# Designing a minibinder for a CRP-like regulator

The target is the CRP-like cAMP-activated global transcriptional regulator from Intestinimonas.

Target sequence: MPLYEAPLPAKEAGLPQNVWQPLARGRRPTVYAPGQTIYAQGTEATRFYYILDGKAKAFLTSPSGDERVLTYYRQGDLMGEAAFFDGEQRVTSAVALTRCRIVDIDREEIRGIFAAQPQLAMDMLKYLAHKVRLLSGHVDDISFLAADRRVARFLLTLHAETGETLRCTQDEIGFAAGASRVTVSRILGEFSRQGWLRTGYRRLELLNPKALEQFALAE

Starting binder sequence: MSIAEIVARVLAEYRRTGDLEKAARVLVNNDHKFSDREIRQILRIMAPYFGGSFEVGYEVLRDQR

A model of the two together, with the target as the first chain:
Amino acid sequence: MPLYEAPLPAKEAGLPQNVWQPLARGRRPTVYAPGQTIYAQGTEATRFYYILDGKAKAFLTSPSGDERVLTYYRQGDLMGEAAFFDGEQRVTSAVALTRCRIVDIDREEIRGIFAAQPQLAMDMLKYLAHKVRLLSGHVDDISFLAADRRVARFLLTLHAETGETLRCTQDEIGFAAGASRVTVSRILGEFSRQGWLRTGYRRLELLNPKALEQFALAE
Amino acid sequence: MSIAEIVARVLAEYRRTGDLEKAARVLVNNDHKFSDREIRQILRIMAPYFGGSFEVGYEVLRDQR
Repeated sequence: MPLYEAPLPAKEAGLPQNVWQPLARGRRPTVYAPGQTIYAQGTEATRFYYILDGKAKAFLTSPSGDERVLTYYRQGDLMGEAAFFDGEQRVTSAVALTRCRIVDIDREEIRGIFAAQPQLAMDMLKYLAHKVRLLSGHVDDISFLAADRRVARFLLTLHAETGETLRCTQDEIGFAAGASRVTVSRILGEFSRQGWLRTGYRRLELLNPKALEQFALAE
Repeated sequence: MSIAEIVARVLAEYRRTGDLEKAARVLVNNDHKFSDREIRQILRIMAPYFGGSFEVGYEVLRDQR
């Protein structure tokens, strides 16, 4: 999954929600109608985009014509910045889902903006560095991670919202992690031997969520 | 239906398809089973997996319904 297309909320990179607003200063946005293409897969990335309002999506089209939605965008999001800055072709297409007002920025424009506002360039670097950290295997729960990492991640996400005692079944864990019940039981046994959790009657208790988190993030 | 169950179903659909729209539709098709507070909890649980993108997808699909 090409995570670099997915928008990152500015606050997750330690940035203000309005950090990108200077990109719109003195610029007339382009209005996109619902269904209108913003950029197309396989084309040169000569600009990137900042959404003033509206919603959009990015998707891949297979050779057979099947589409798969990779991410959605909303007000305040950047779009297409990764391919723009690295000079590669668009890996995805983007289309407006609602009426959108979007500012597009080319290389001469961003060079001038960064020269006038060097802190914005530093903020962009911080944002992109955080996206690289996410791509380094901390984020996606996909078939590339080992089953034990996927189980740990699921338990941690439930823990964040429901507390240290998790009411879930091993079948649900298997369904979420894409692992058999036998595999889940073995993984939970190992986590228990490490002292990270305790299985009980129809529940799990996380005894050391920090260690489990370090395990889930490794590799 | 519990929060753990709907989260598991969303993740399983995404793993099967690689398609965030199909994953978000799992919640849309079942959101009547949850309170507004529970929906917000589910969306927060999804954020580490998908950032804010899952919430946007859910909102778009819900509004098209």

All structures and binding outcomes here are computational estimates, and none has been measured.

## Helix 1 and its neighbours

What does E5N+G18E do? Binder E5, in helix 1, lies near the similarly charged target E172, while G18, in the following loop, hydrogen-bonds through its backbone to target R68.

Result: Predicted affinity increases, and this becomes the parent sequence, the basis for further swaps. N5 hydrogen-bonds to target E172, and E18 rests against target M1. Relief of charge repulsion is a plausible cause, though neither swap is tested alone.

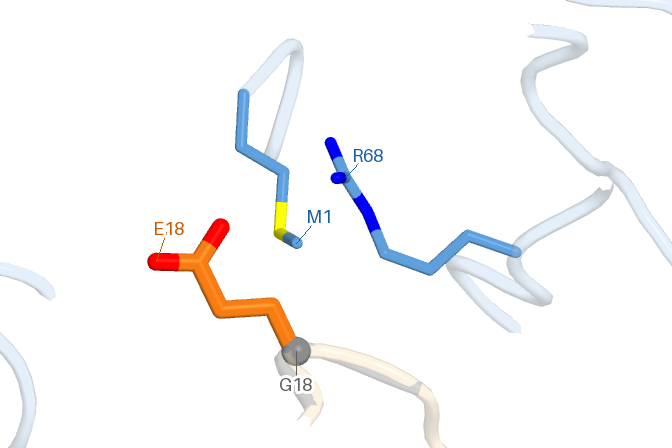
G18E beside target M1 and R68, with the old side chain gray, the new one orange and target residues blue. In every panel, a dashed line is a polar contact in that particular model; the text goes by what most predictions agree on, which may be fewer bonds.

How does I6M+A12E fare? Both sit in helix 1, where I6 has no lasting target contact and A12 touches target F175.

Result: The design ranks about the same, so the parent sequence stays. M6 finds no steady partner and E12 still meets target F175, suggesting that both positions tolerate change.

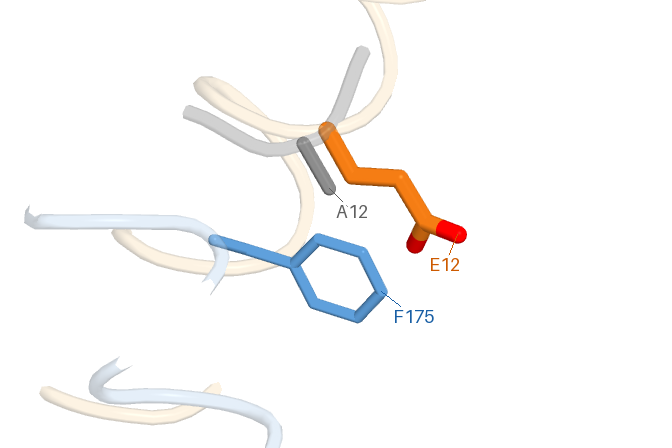
A12E beside target F175.

What follows from S2T+N5Q+A12E? Binder S2, just before helix 1, grazes target R167 and E172; N5 hydrogen-bonds to target E172, and A12 touches target F175.

Result: Predicted affinity is essentially unchanged, and no swap is kept. T2 and E12 retain the old contacts. Q5 touches target E172 without the hydrogen bond, so avoiding a negative charge here may matter more than that bond.

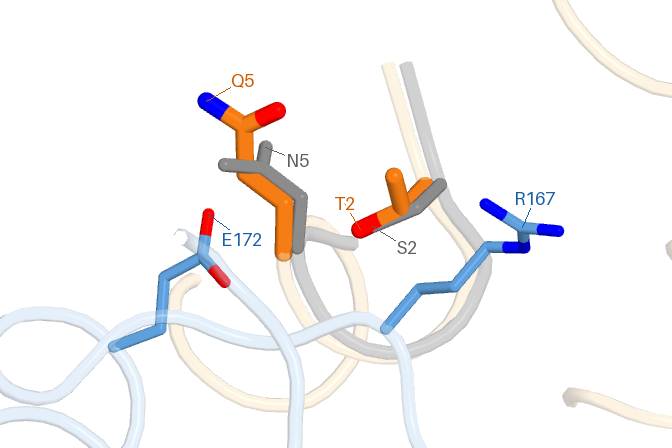
N5Q and S2T near target R167 and E172.

What happens with R15P+Y49W? In helix 1, R15 hydrogen-bonds to the backbone of target F175 and A176 and lies against A177 and G178, near the target's positive R150. Binder Y49, in helix 3, touches target T157.

Result: The modelled interface deteriorates sharply, and the parent sequence stands. P15 holds no steady contact, and W49 only brushes target T157. Proline cannot supply arginine's hydrogen bonds and may distort the helix, although Y49W could share the blame.

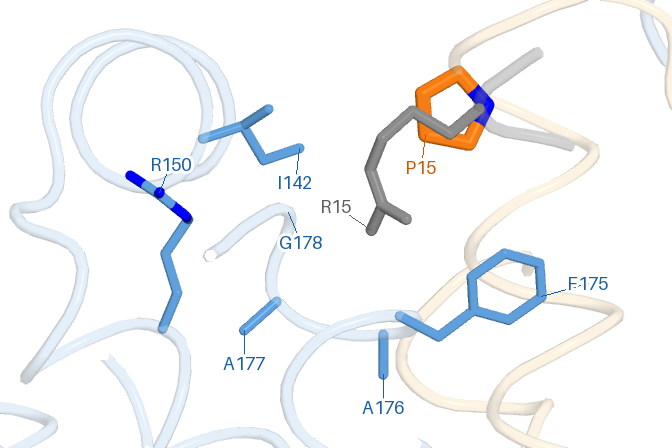
R15P with target I142, R150 and F175 through G178.

## Helix 4 and the target's strands

Does E59D change the ranking? Binder E59, in helix 4, forms a salt bridge with target K55.

Result: The ranking holds about level, and E59 stays. The shorter aspartate scarcely reaches target K55, which suggests that this bridge contributes little.

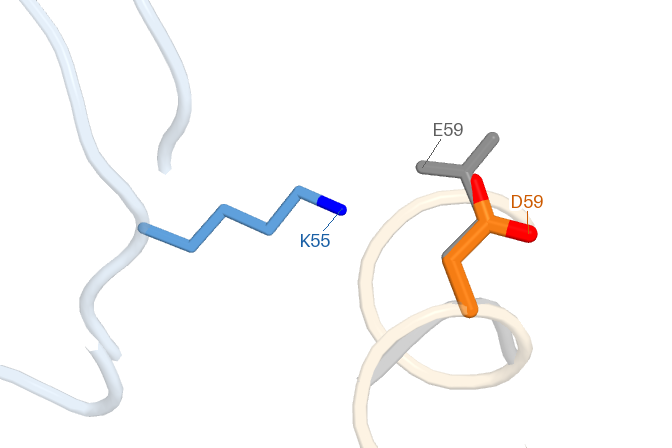
E59D beside target K55.

What does A12S+L20F+V56K do? Binder A12 touches target F175. L20, in helix 2, shares a backbone hydrogen bond with target V69 and contacts V69, L70 and Y72. V56, in helix 4, nestles against target K55, Y72 and R74.

Result: Predicted affinity is much lower, and the swaps are dropped. S12 and F20 keep most of the old contacts, but K56 shifts to target P9, R74 and D77, forming a salt bridge with the last. Binder S53 loses its hydrogen bonds to target T71 and Y72. The new charge pair may come at the cost of local fit, though no swap is isolated.

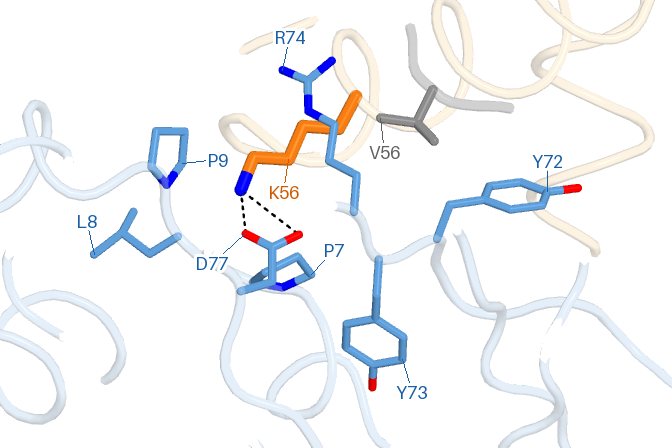
V56K among target P7 through P9, Y72 through R74, and D77.

## Helix 1 and the loop after it

How does L11W+D19I compare? L11, in helix 1, touches target A176. In the binder's loop, D19 leans on target R68 and hydrogen-bonds to the backbone of target V69.

Result: This design ranks far worse and is set aside. It has no reliable modelled placement, so its contacts are unknown. Tryptophan may crowd position 11, and isoleucine cannot make a side-chain hydrogen bond; either could matter.

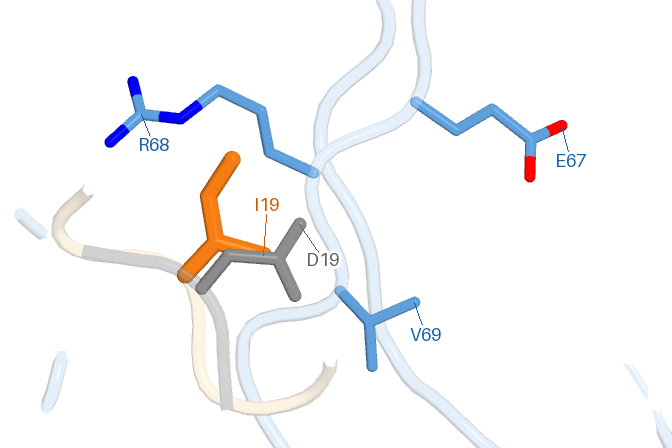
D19I with target E67, R68 and V69.

What about T17W alone? Binder T17, at the end of helix 1, makes only glancing contact with target R68.

Result: The modelled interface improves, and W17 joins the parent sequence. It too hardly meets target R68. Binder E18 gains a salt bridge with that arginine, but the bridge also appears in designs that bring no benefit, so the contacts leave this gain unexplained.

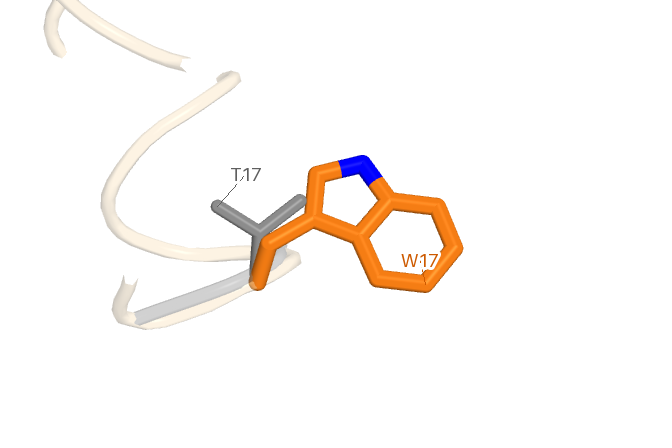
T17W, with no target residue close enough to draw.

What comes of A4S+R15L? In helix 1, A4 sits against target L158 and C168, while R15 hydrogen-bonds to the backbone of target F175 and A176.

Result: Predicted affinity decreases steeply, leaving the parent sequence in place. The binder cannot be positioned with confidence. Leucine lacks arginine's hydrogen-bond donors, and serine brings a polar group to a nonpolar patch, so both are possible causes.

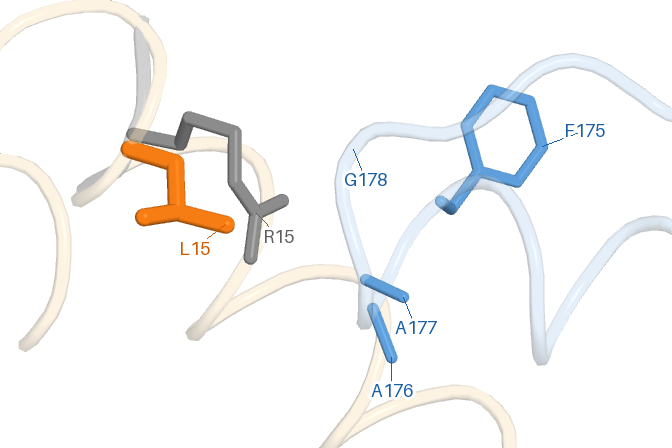
R15L laid onto the earlier design's pose, beside target F175 through G178.

## Along the target strand from V69 to R74

How does A12R+L20Q+S53W fare? Binder A12 touches target F175, and L20 contacts target V69 and Y72. S53, in the loop before helix 4, hydrogen-bonds to target T71 and the backbone of Y72.

Result: Predicted affinity is higher, and all three swaps enter the parent sequence. R12 still touches target F175. Q20 keeps the backbone bond to target V69 and adds a hydrogen bond to the backbone of L70. W53 spreads across target P9, Y72, Y73 and R74 and hydrogen-bonds to D77. Its broad ring and NH group seem suited to this mixed surface, but the credit belongs to the set.

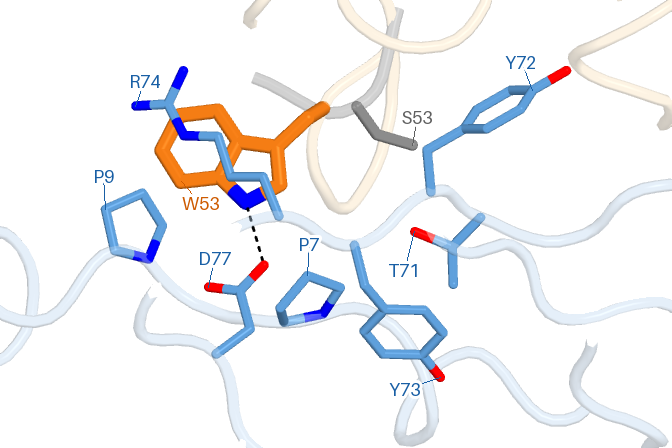
S53W among target P7, P9, T71 through R74, and D77.

What does Q20I+V56A do? Binder Q20 hydrogen-bonds to the backbone of target V69 and L70, and V56 rests on target K55, Y72 and R74.

Result: The pair is predicted to destabilize the complex greatly and is not kept. I20 retains the bond to target V69 but loses that to L70, while A56 scarcely reaches target Y72 and R74. Lost hydrogen bonding and looser packing may both contribute.

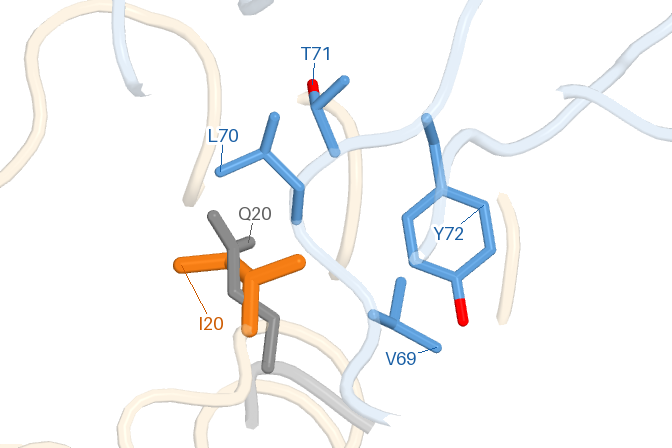
Q20I beside target V69 through Y72.

And what of Q20I+W53S? Binder Q20 bonds to the target strand as before, while W53 covers target P9 and Y72 through R74 and bonds to D77.

Result: The design ranks worse, so the parent sequence stays. I20 again lacks the bond to target L70, and S53 trades the ring's contacts for hydrogen bonds to target T71 and Y72. This supports keeping Q20 and W53 together. The larger drop with Q20I+V56A also hints that shrinking V56 is costly.

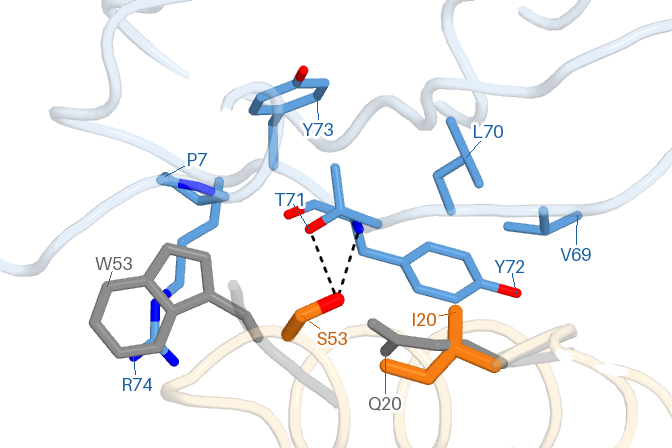
W53S and Q20I with target P7 and V69 through R74.

What is the effect of E21M? Binder E21, in helix 2, forms a salt bridge with target K57 and touches V69.

Result: Predicted affinity is far lower, and E21 is retained. No dependable bound arrangement emerges. Methionine is similar in length but uncharged, so this lone swap suggests that the carboxylate matters, perhaps by pairing with target K57.

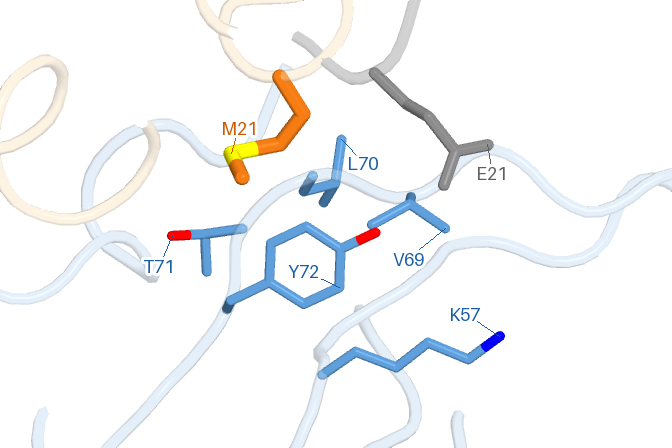
E21M with target K57 and V69 through Y72.

## Across the helical and strand contacts

How does R15A+V56I compare? Binder R15 bonds to the backbone of target F175 and A176, and V56 touches target K55, Y72 and R74.

Result: The modelled interface deteriorates greatly, and neither swap is kept. I56 preserves valine's partners, whereas A15 has no steady contact. Losing arginine is the likelier cause, consistent with the other designs that replace it, though none changes it alone.

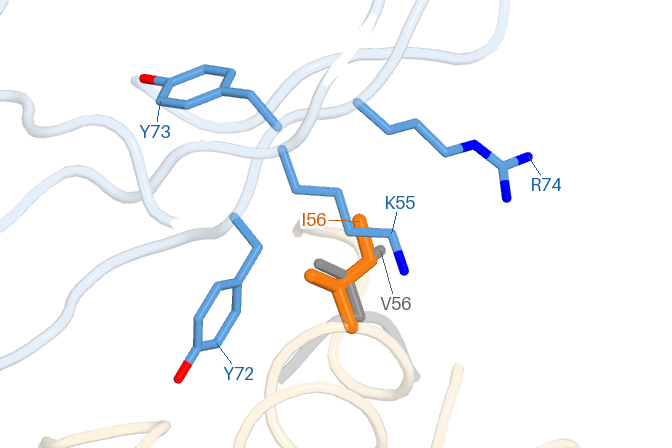
V56I beside target K55 and Y72 through R74.

What happens with L11A+E18P+K22F? Binder L11 touches target A176, and E18 contacts target M1 and forms a salt bridge with R68. K22, in helix 2, grazes target E67.

Result: This design ranks far below the parent sequence and is discarded. A11 and P18 make only faint contacts, F22 has no steady one, and binder A4 and V7 lose target L158 and F154, respectively. A smaller side chain at 11 or a stiffer loop may unseat helix 1.

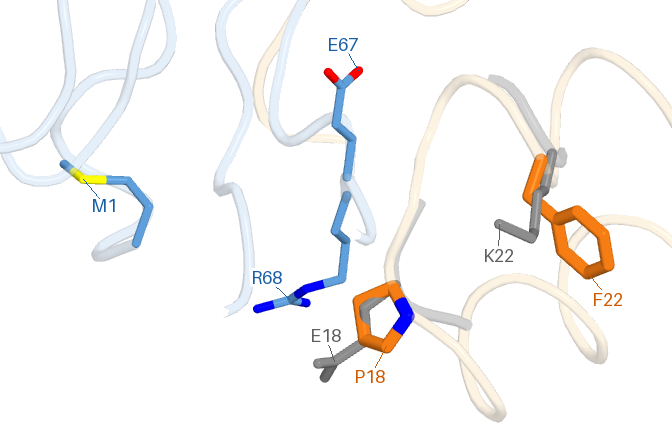
E18P and K22F near target M1, E67 and R68.

What does D19E do? Binder D19 lies against target R68 and V69 and hydrogen-bonds to the latter's backbone.

Result: Predicted affinity decreases sharply, so D19 stays. The binder's placement becomes uncertain. Since the charge is unchanged, the extra methylene probably spoils a closely fitted backbone hydrogen bond.

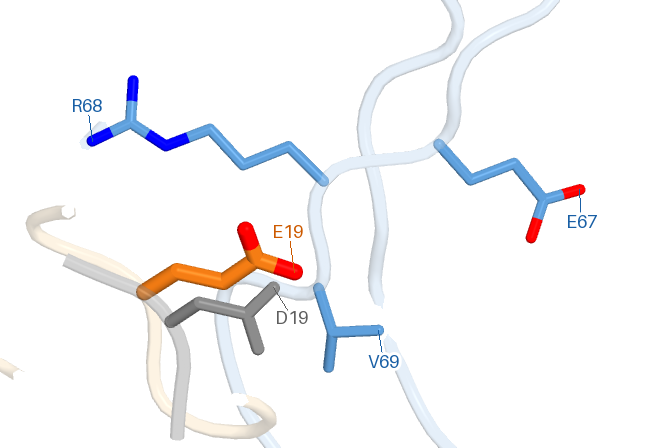
D19E with target E67, R68 and V69.

How does N5Q fare alone? Binder N5 touches target E172 and hydrogen-bonds to it.

Result: Predicted affinity stays about the same, and N5 remains. Q5 touches target E172 without the bond, again suggesting that either neutral amide serves.

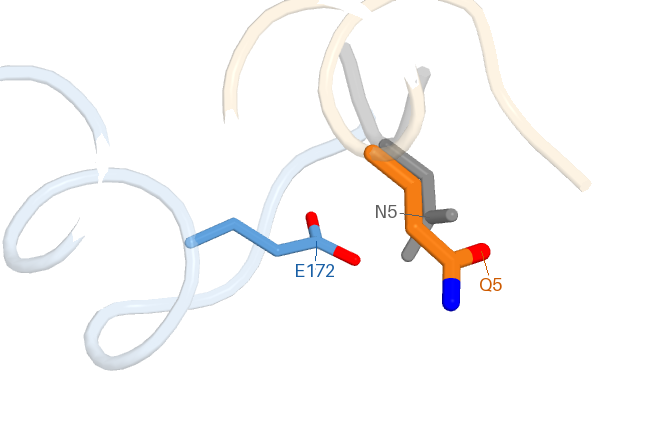
N5Q beside target E172.

## The whole interface

The best design carries E5N+A12R+T17W+G18E+L20Q+S53W. It ranks far better than the start, and its interface is predicted with confidence.

Final binder sequence: MSIANIVARVLREYRRWEDQEKAARVLVNNDHKFSDREIRQILRIMAPYFGGWFEVGYEVLRDQR

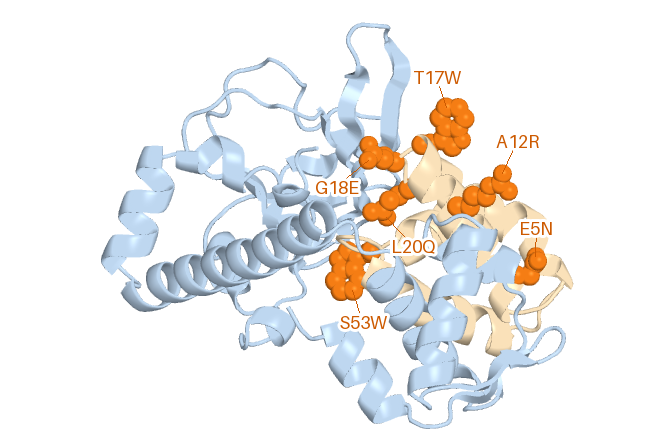
The final complex, with the target pale blue, the binder pale orange and side chains that differ from the start as orange spheres.

Against the target's helices, the predictions favor an arginine at binder position 15 that reaches the backbone of target F175 and A176. They also favor nonpolar A4 and L11 and a neutral amide at 5, opposite target E172, although these preferences rest on combined swaps. Binder positions 2, 6 and 12 appear tolerant.

Along the target's strands, single swaps give the clearest predicted preferences: a short aspartate at binder position 19, glutamate at 21 and, for unclear reasons, tryptophan at 17. Either acid serves at 59. Combined swaps support glutamate at 18, a hydrogen-bonding glutamine at 20, a broad tryptophan at 53 and a compact valine at 56.

The predictions argue against lengthening binder D19, exchanging E21 for methionine or replacing R15. Less directly, they disfavor greatly resizing L11, placing proline at 18, and putting lysine or alanine at 56.